Mutating a nanobody against a Geothrix outer membrane protein

Target protein, possibly a single domain: MTMRSAGLRLPASGLLAAGLLLAGAPGRAQDAATPWSMTVYLQQSWPKQTETNRQIKEVNAALGSSFKTWDDVANLNLGVQAFRDLNPRWKVGLELDYSRGKIDGATTLDTPAGPATLAFEQKYTVYADLLALAQFRPLGGNGRWIPFLQAGIGLAYEKDRTLLTLRNDFLDETLIQVDNSGWFPMFTVGAGVDVYFSHQRTWYAEVGVSYSWARLKHDVAASGALTPGTVRADTDSTGPNAWLGIGRKF

Starting nanobody: EVQLVESGGGLVQPGGSLRLSCAASGRTDGLRKMGWFRQAPGKGRELVASIRLSDGSTYYPDSVEGRFTISRDNAKRMVYLQMNSLRAEDTAVYYCAAFELGSIPDERFYWGQGTQVTVSS

Backbone model:
């Protein structure tokens, strides 16, 4: 029914503190000369997926199978951040990132028509976010090593498919098919460091860690031989992240 | 509850032809697939041909591809197996099978009593 979640109430105090610090920071002529920056990054994520993973583990226990969970795979994002310096301590910007991923598994069931494969797959063909970001640099924006704190708010989008099939030479049944997509709010907080490696302080490497809150929970239509109707989709991408990037000032 | 009755088995010389029939009766509107299996003495039951009832798609293992043809007549609730170019190794009891998906784990398979096919000179 609705996409509203508890995540909309998360870290309001951090955003207010960041806003208050902005008012006190003096500007510098160096920052005015190259006020824009852009970072391309690769991120590893560790999404909770608590309900999804629990259900898979229960099926594995009941059937003696070894279907994978989201804890068993790498979850990589590729993304871009663009920032504008407001002063030596603060910059604001936008993030766009993208990911895809899959978990799967199979087990053999004995049937009167011979052994059959019961196969499971959950695949995210698109996971993307668009965030507004604020970054605080406690030591200022000048120097070789620039530590920072960062917070973001915006929207994520997810498109995924879950399949359960039963197949052998005689059987070829799609038991469950759920196609799920939607927009949902996302919040993030993080910390990192930029390291300038060019003599003009134009190019930098970036490493960071963050924690994101993001969850899509809603009813979706299901199809397949066993579930003609509506099911509850609950995908929880909340969790820690780590990233590595390269960026440039303009 | 679905009942399957086979007919058309018999004795035939190598290279000959035989047509098996399977009549389905009872509550047949839930059936999703039908097919033919065979079982030679001392061997396990093997699939020979299958047909999906929704669209008529067929499947054959390599051992009979090109020689056997499964077909259906939905109006008469019949499934047929045309067997051509018969060989001694085709000798077996042939069973009609039908499949209806219930709730898991309650998949339902229905089997006929079998009809003997013997290929010998």
């Amino acid at each position: 029914m609705t996409m509203r979640s508890a995540g909309l109430r998360l870290p309001a105090s951090g955003l207010l503190a960041a806003g208050l610090l902005l008012a006190g920071a003096p500007g510098r002529a160096q920052d005015a000369a190259t006020p824009w920056s852009m970072t391309v990054y690769l991120q590893q994520s560790w999404p909770k997926q608590t309900e999804t993973n629990r259900q898979i583990k229960e099926v594995n226990a009941a059937l003696g199978s070894s279907f994978k969970t989201w804890d068993d795979v790498a979850n990589l994002n590729l993304g871009v951040q663009a920032f504008r310096d407001l002063n030596p301590r603060w910059k604001v910007g936008l993030e766009l990132d993208y990911s895809r991923g899959k978990i799967d598994g199979a087990t053999t069931l004995d049937t009167p028509a011979g052994p059959a494969t019961l196969a499971f797959e959950q695949k995210y063909t698109v996971y993307a976010d668009l965030l507004a970001l604020a970054q605080f640099r406690p030591l200022g924006g000048n120097g070789r090593w620039i530590p920072f704190l960062q917070a973001g708010i915006g929207l994520a989008y997810e498109k995924d498919r879950t399949l359960l099939t039963l197949r052998n030479d005689f059987l070829d049944e799609t038991l469950i098919q759920v196609d799920n997509s939607g927009w949902f709010p996302m919040f993030t907080v993080g910390a990192g460091v930029d390291v300038y490696f060019s003599h003009q302080r134009t190019w930098y490497a970036e490493v960071g860690v963050s924690y994101s809150w993001a969850r899509l929970k809603h009813d979706v239509a299901a199809s397949g031989a066993l579930t003609p109707g509506t099911v509850r989709a609950d995908t929880d991408s909340t969790g820690p992240n780590a990233w590595l990037g390269i960026g440039r000032k303009f | 509850e679905v009942q399957l009755v086979e007919s058309g088995g018999g004795l035939v010389q190598p290279g000959g032809s035989l047509r098996l029939s399977c009549a389905a009766s009872g509550r047949t509107d839930g059936l999703r697939k039908m097919g033919w299996f065979r079982q030679a003495p001392g061997k396990g039951r093997e699939l020979v041909a299958s047909i999906r009832l929704s669209d008529g798609s067929t499947y054959y293992p390599d051992s009979v591809e090109g020689r056997f043809t499964i077909s259906r007549d939905n109006a008469k609730r019949m499934v047929y197996l045309q067997m051509n170019s018969l060989r001694a190794e085709d000798t077996a009891v042939y069973y009609c099978a039908a499949f209806e998906l219930g709730s898991i784990p309650d998949e339902r398979f229905y089997w006929g009593q079998g009809t003997q096919v013997t290929v010998s000179s």

The target site combines loop residues, including Pro112, Asp169, Phe170, Leu171 and Leu226, with strand residues such as Leu166, Asp172, Glu173 and Leu175, and a neighbouring helix. Numbering runs sequentially along each chain, without an antibody scheme. All structures and binding effects here are computed predictions, not measurements. Each round mutates the template, the best nanobody so far, and is compared with it.

Round 1. Does the Arg32Lys/Gly35Ser/Ala97Val variant show enhanced predicted affinity? Result: No, greatly diminished. In the template, CDR1's Arg32 forms a salt bridge with target Glu173, while Gly35 and Ala97 graze target Phe170. The variant cannot be placed reliably. Larger side chains may crowd Phe170, but no mutation can be singled out.

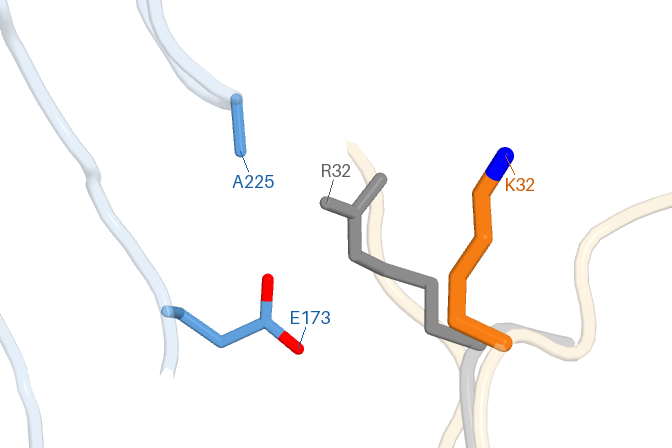
Arg32Lys, overlaid on the earlier pose, near target Glu173 and Ala225, with the old side chain gray, the new orange and target residues blue. Only one of the repeated predictions is pictured each time, with dashes for its possible hydrogen bonds; only those that persist from model to model count as bonds in the text.

Round 2. Is Glu107Met predicted to disrupt association with the target? Result: No, association is promoted. In CDR3, glutamate hardly reaches target Leu166, whereas methionine rests against it. A flexible, nonpolar chain probably suits this greasy surface better than a charge. Met107 enters the template.

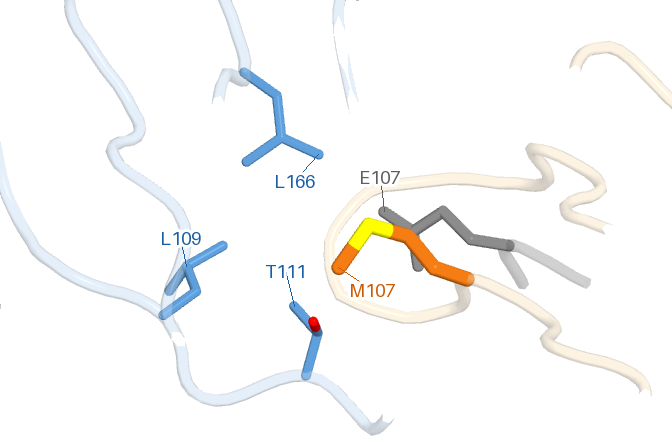
Glu107Met with target Leu109, Thr111 and Leu166.

Round 3. True or false: Leu101Ile/Gly102Leu changes predicted binding very little. Result: False; it improves. CDR3's Ile101 keeps leucine's contacts with target Leu175 and Leu226 but loses Ala225, and position 102 still only brushes Leu226. The nanobody's Met107 also leaves target Leu166. These contacts do not explain the gain. Both mutations are carried forward.

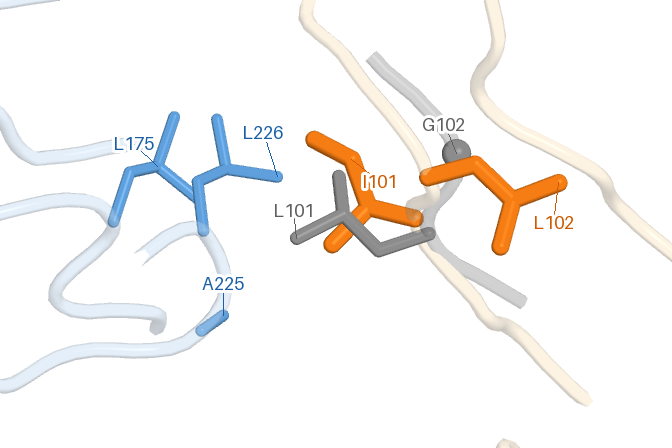
Leu101Ile/Gly102Leu with target Leu175, Ala225 and Leu226.

Round 4. Does Arg32Leu/Leu102Tyr reduce predicted affinity? Result: No, it stays about level. Leu32 gives up the salt bridge to target Glu173 but, like arginine, lies against Glu173 and Ala225. Tyr102 remains marginal to target Leu226. The salt bridge therefore seems dispensable, unless the tyrosine compensates. The template stands.

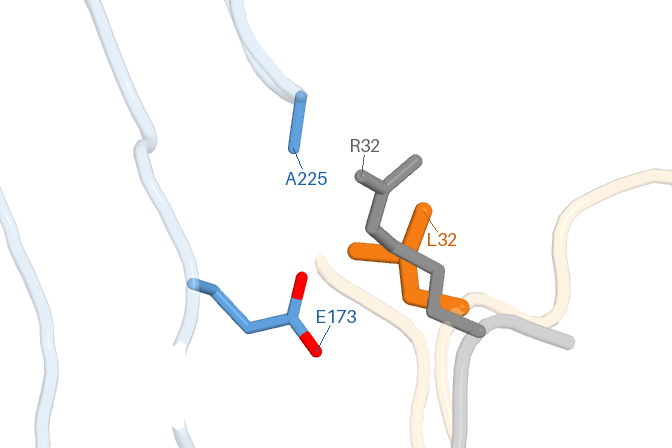
Arg32Leu with target Glu173 and Ala225.

Round 5. Is Gly35Ile predicted to strengthen or weaken binding? Result: To weaken it severely. Gly35 sits at the edge of target Phe170, and with isoleucine no dependable binding arrangement emerges. Together with round 1, this suggests little room for a side chain here. Glycine stays.

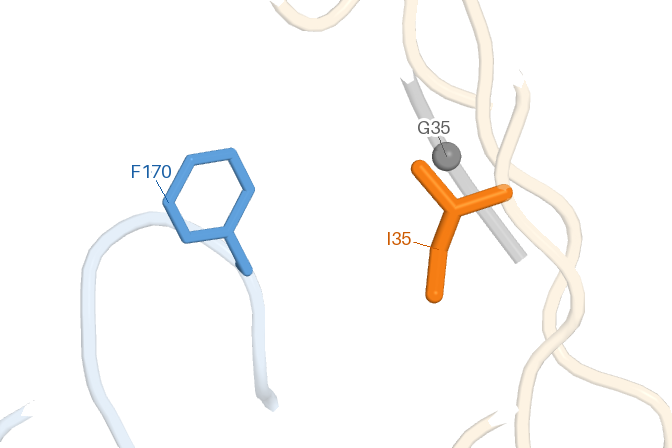
Gly35Ile with target Phe170.

Round 6. Does the Lys33Thr variant show enhanced predicted affinity? Result: No, comparable. CDR1's Lys33 lies against target Phe170 and hydrogen-bonds to its backbone. Threonine loses that bond but keeps the packing, adds target Leu171 and hydrogen-bonds to Glu173, which the nanobody's Phe99 no longer touches. The exchange appears even, and the template is unchanged.

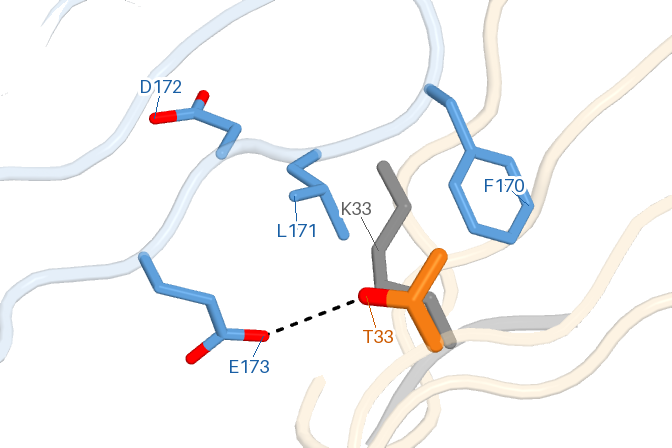
Lys33Thr with target Phe170, Leu171, Asp172 and Glu173.

Round 7. Is Arg52Lys/Tyr59Lys/Phe99Tyr predicted to disrupt association? Result: No, it is essentially unaffected. In CDR2, Lys52 loses arginine's salt bridge and backbone hydrogen bond to target Asp172, and Lys59 largely withdraws from target Asp169. CDR3's Tyr99 preserves the ring's contacts with target Phe170, Leu171 and Glu173, adding a hydrogen bond to Glu173. Gains may offset losses; none of these mutations is kept.

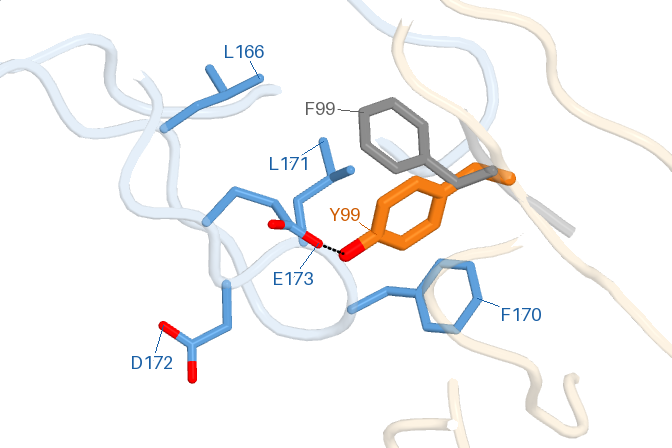
Phe99Tyr with target Leu166, Phe170, Leu171, Asp172 and Glu173.

Round 8. True or false: Arg32Tyr changes predicted binding very little. Result: False; it deteriorates sharply. Tyrosine still meets target Glu173 and Ala225, without the salt bridge. The nanobody's Lys33 and Arg52 now pair with Glu173, Arg52 abandons its bridge to target Asp172, and Leu47 and Tyr59 leave target Asp169. Since leucine is tolerated in round 4, the bulky ring is a likelier cause than the missing charge. Arg32 remains.

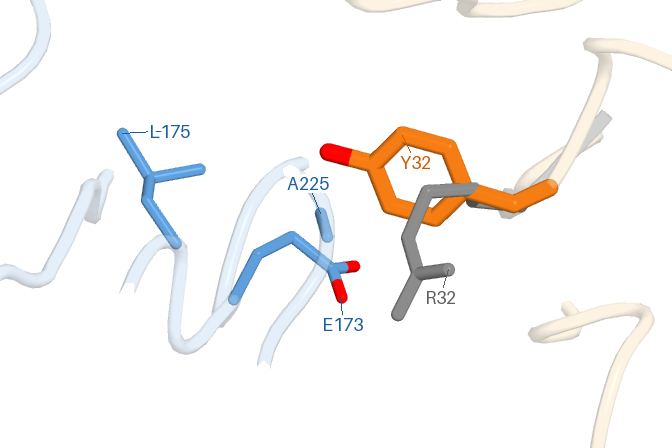
Arg32Tyr with target Glu173, Leu175 and Ala225.

Round 9. Does Tyr59Arg/Ser103Val reduce predicted affinity? Result: Yes, greatly. Arg59 retains tyrosine's contact with target Asp169, adding backbone hydrogen bonds to Asn168 and Asp169 and a salt bridge to Asp172. CDR3's position 103 skims target Leu226 either way, while the nanobody's Ile101 loses target Leu175. The contacts do not clearly explain so large a drop, and both mutations are discarded.

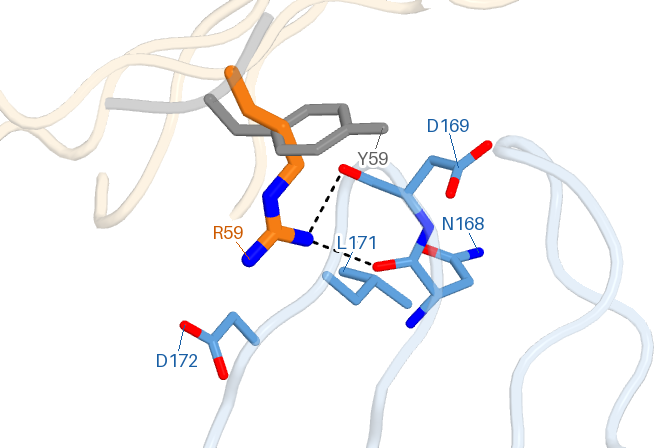
Tyr59Arg with target Asn168, Asp169, Leu171 and Asp172.

Round 10. Is Lys33Thr/Gly56Asp/Ile101Pro predicted to strengthen or weaken binding? Result: To strengthen it. Thr33 again trades the backbone bond to target Phe170 for contact with Leu171 and a hydrogen bond to Glu173. CDR2's position 56 has no lasting target contact before or after. Pro101 keeps target Leu175 but releases Leu226, while the nanobody's Met107 gains Leu175 and Phe99 shifts from target Phe170 to Leu166. Lys33Thr alone is neutral in round 6, so the gain probably involves its partners, perhaps proline shaping CDR3. All three join the template.

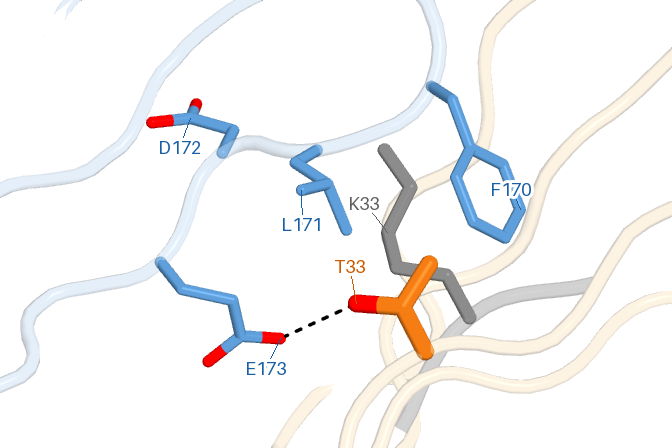
Lys33Thr with target Phe170, Leu171, Asp172 and Glu173.

Round 11. Does the Pro105Gly variant show enhanced predicted affinity? Result: No, comparable. CDR3's Pro105 leans on Ala62 in the target helix, which glycine scarcely reaches. This contact apparently contributes little. The template keeps proline.

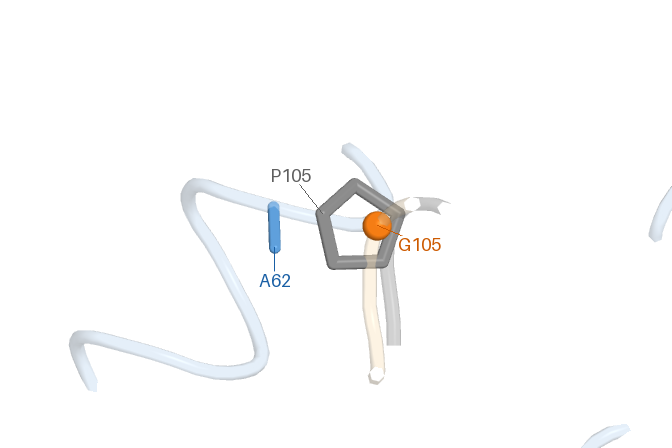
Pro105Gly with target Ala62.

Round 12. Is Phe99Val predicted to disrupt association? Result: Yes, severely. Phenylalanine spans target Leu166, Leu171 and Glu173; the shorter valine reaches only Phe170 and Leu171. The nanobody's Thr33 also loses its hold on target Leu171 and Glu173. With tyrosine tolerated in round 7, this space seems to need a large ring. Phe99 stays.

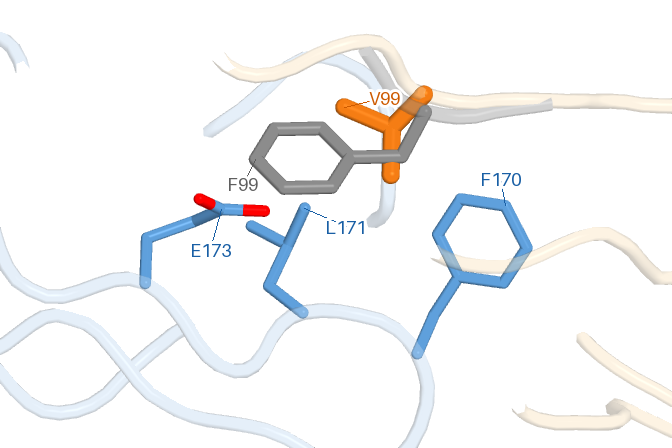
Phe99Val with target Phe170, Leu171 and Glu173, the old binder overlaid on the new pose.

Round 13. True or false: Thr33Asp/Tyr59Asp/Phe109Ile changes predicted binding very little. Result: False; it deteriorates drastically. No trustworthy complex is obtained. In the template, Thr33 bonds to target Glu173, Tyr59 rests on target Asp169, and CDR3's Phe109 covers target Thr111, Pro112, Ala113, Phe170 and Leu171. Repulsion between acids and loss of the ring are both plausible, inseparable causes. The template stands.

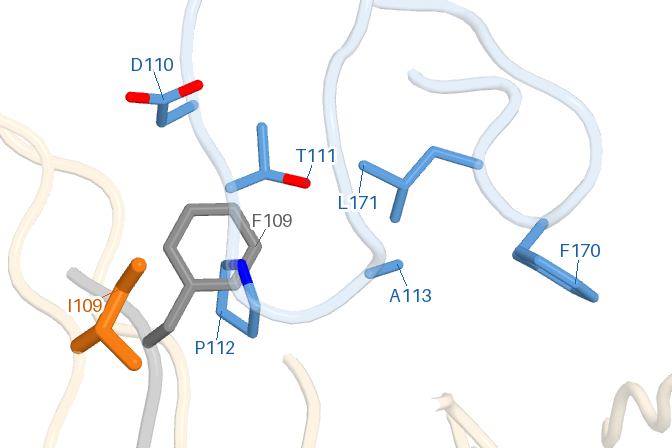
Phe109Ile with target Asp110, Thr111, Pro112, Ala113, Phe170 and Leu171.

Round 14. Does Pro101Leu/Met107Leu reduce predicted affinity? Result: Yes, greatly. Leu101 extends beyond target Leu175 to Ala225 and Leu226, while position 107 switches from Leu175 to target Leu166. The nanobody's Thr33 loses target Leu171 and Glu173, and its Arg52 also leaves Glu173. The extra CDR3 packing may come at the expense of neighbouring contacts. Neither mutation is kept.

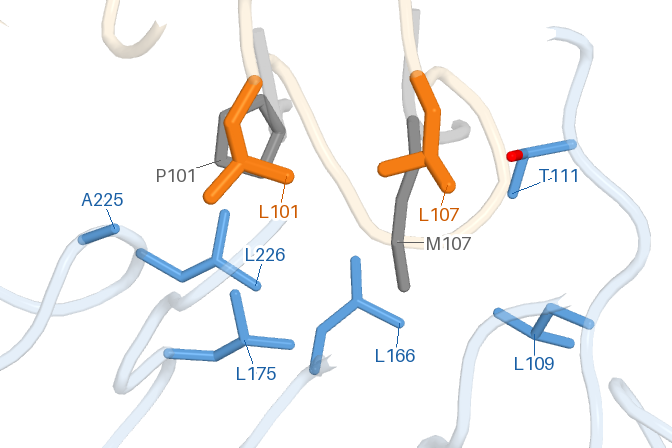
Pro101Leu/Met107Leu with target Leu109, Thr111, Leu166, Leu175, Ala225 and Leu226.

Round 15. Is Pro101Leu alone predicted to strengthen or weaken binding? Result: To weaken it. Leucine touches target Leu226 instead of Leu175, and the nanobody's Thr33 and Arg52 suffer the same losses as in round 14. Proline may therefore hold CDR3 in a shape that supports those contacts. The milder decline suggests that Met107Leu carries its own cost. Pro101 remains.

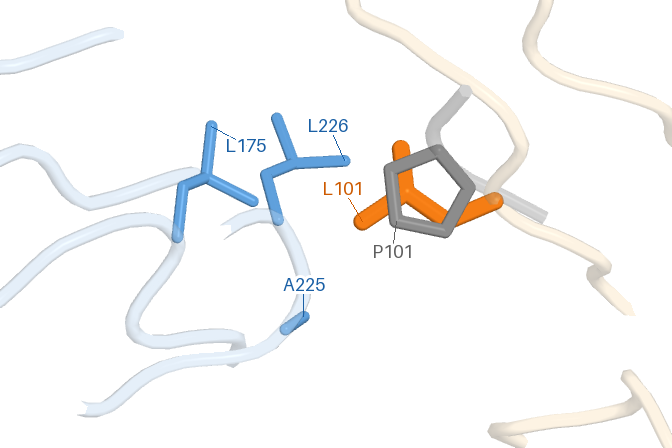
Pro101Leu with target Leu175, Ala225 and Leu226.

The best design overall comes from round 10 and carries Lys33Thr/Gly56Asp/Leu101Pro/Gly102Leu/Glu107Met relative to the start. It is predicted to bind far better, with a confidently modelled interface.

Final nanobody: EVQLVESGGGLVQPGGSLRLSCAASGRTDGLRTMGWFRQAPGKGRELVASIRLSDDSTYYPDSVEGRFTISRDNAKRMVYLQMNSLRAEDTAVYYCAAFEPLSIPDMRFYWGQGTQVTVSS

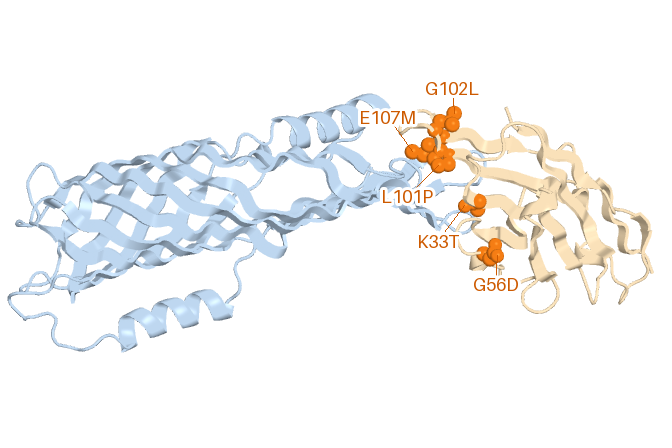
The final complex, with the target pale blue, the binder pale orange and side chains that differ from the start as orange spheres.

For this target, the predictions favor a nonpolar surface around its Phe170 and Leu171. The nanobody supplies an aromatic ring at 99, together with Phe109, Thr33 and framework residues Phe37 and Leu47, although Phe37 and Leu47 are never varied and Phe109 never alone. Toward target Leu166 and Leu175, the models prefer methionine to glutamate at 107 and proline to leucine at 101. The nanobody's Ile104, also untested, meets target Val59, Leu63 and Leu226.

Along the target's acidic edge, Asp169, Asp172 and Glu173, the nanobody retains Tyr59, Arg52 and Arg32, but extra salt bridges do not guarantee better predicted binding. The predictions argue against bulk at nanobody position 35, tyrosine at 32, valine at 99 and, less certainly, acids at 33 and 59.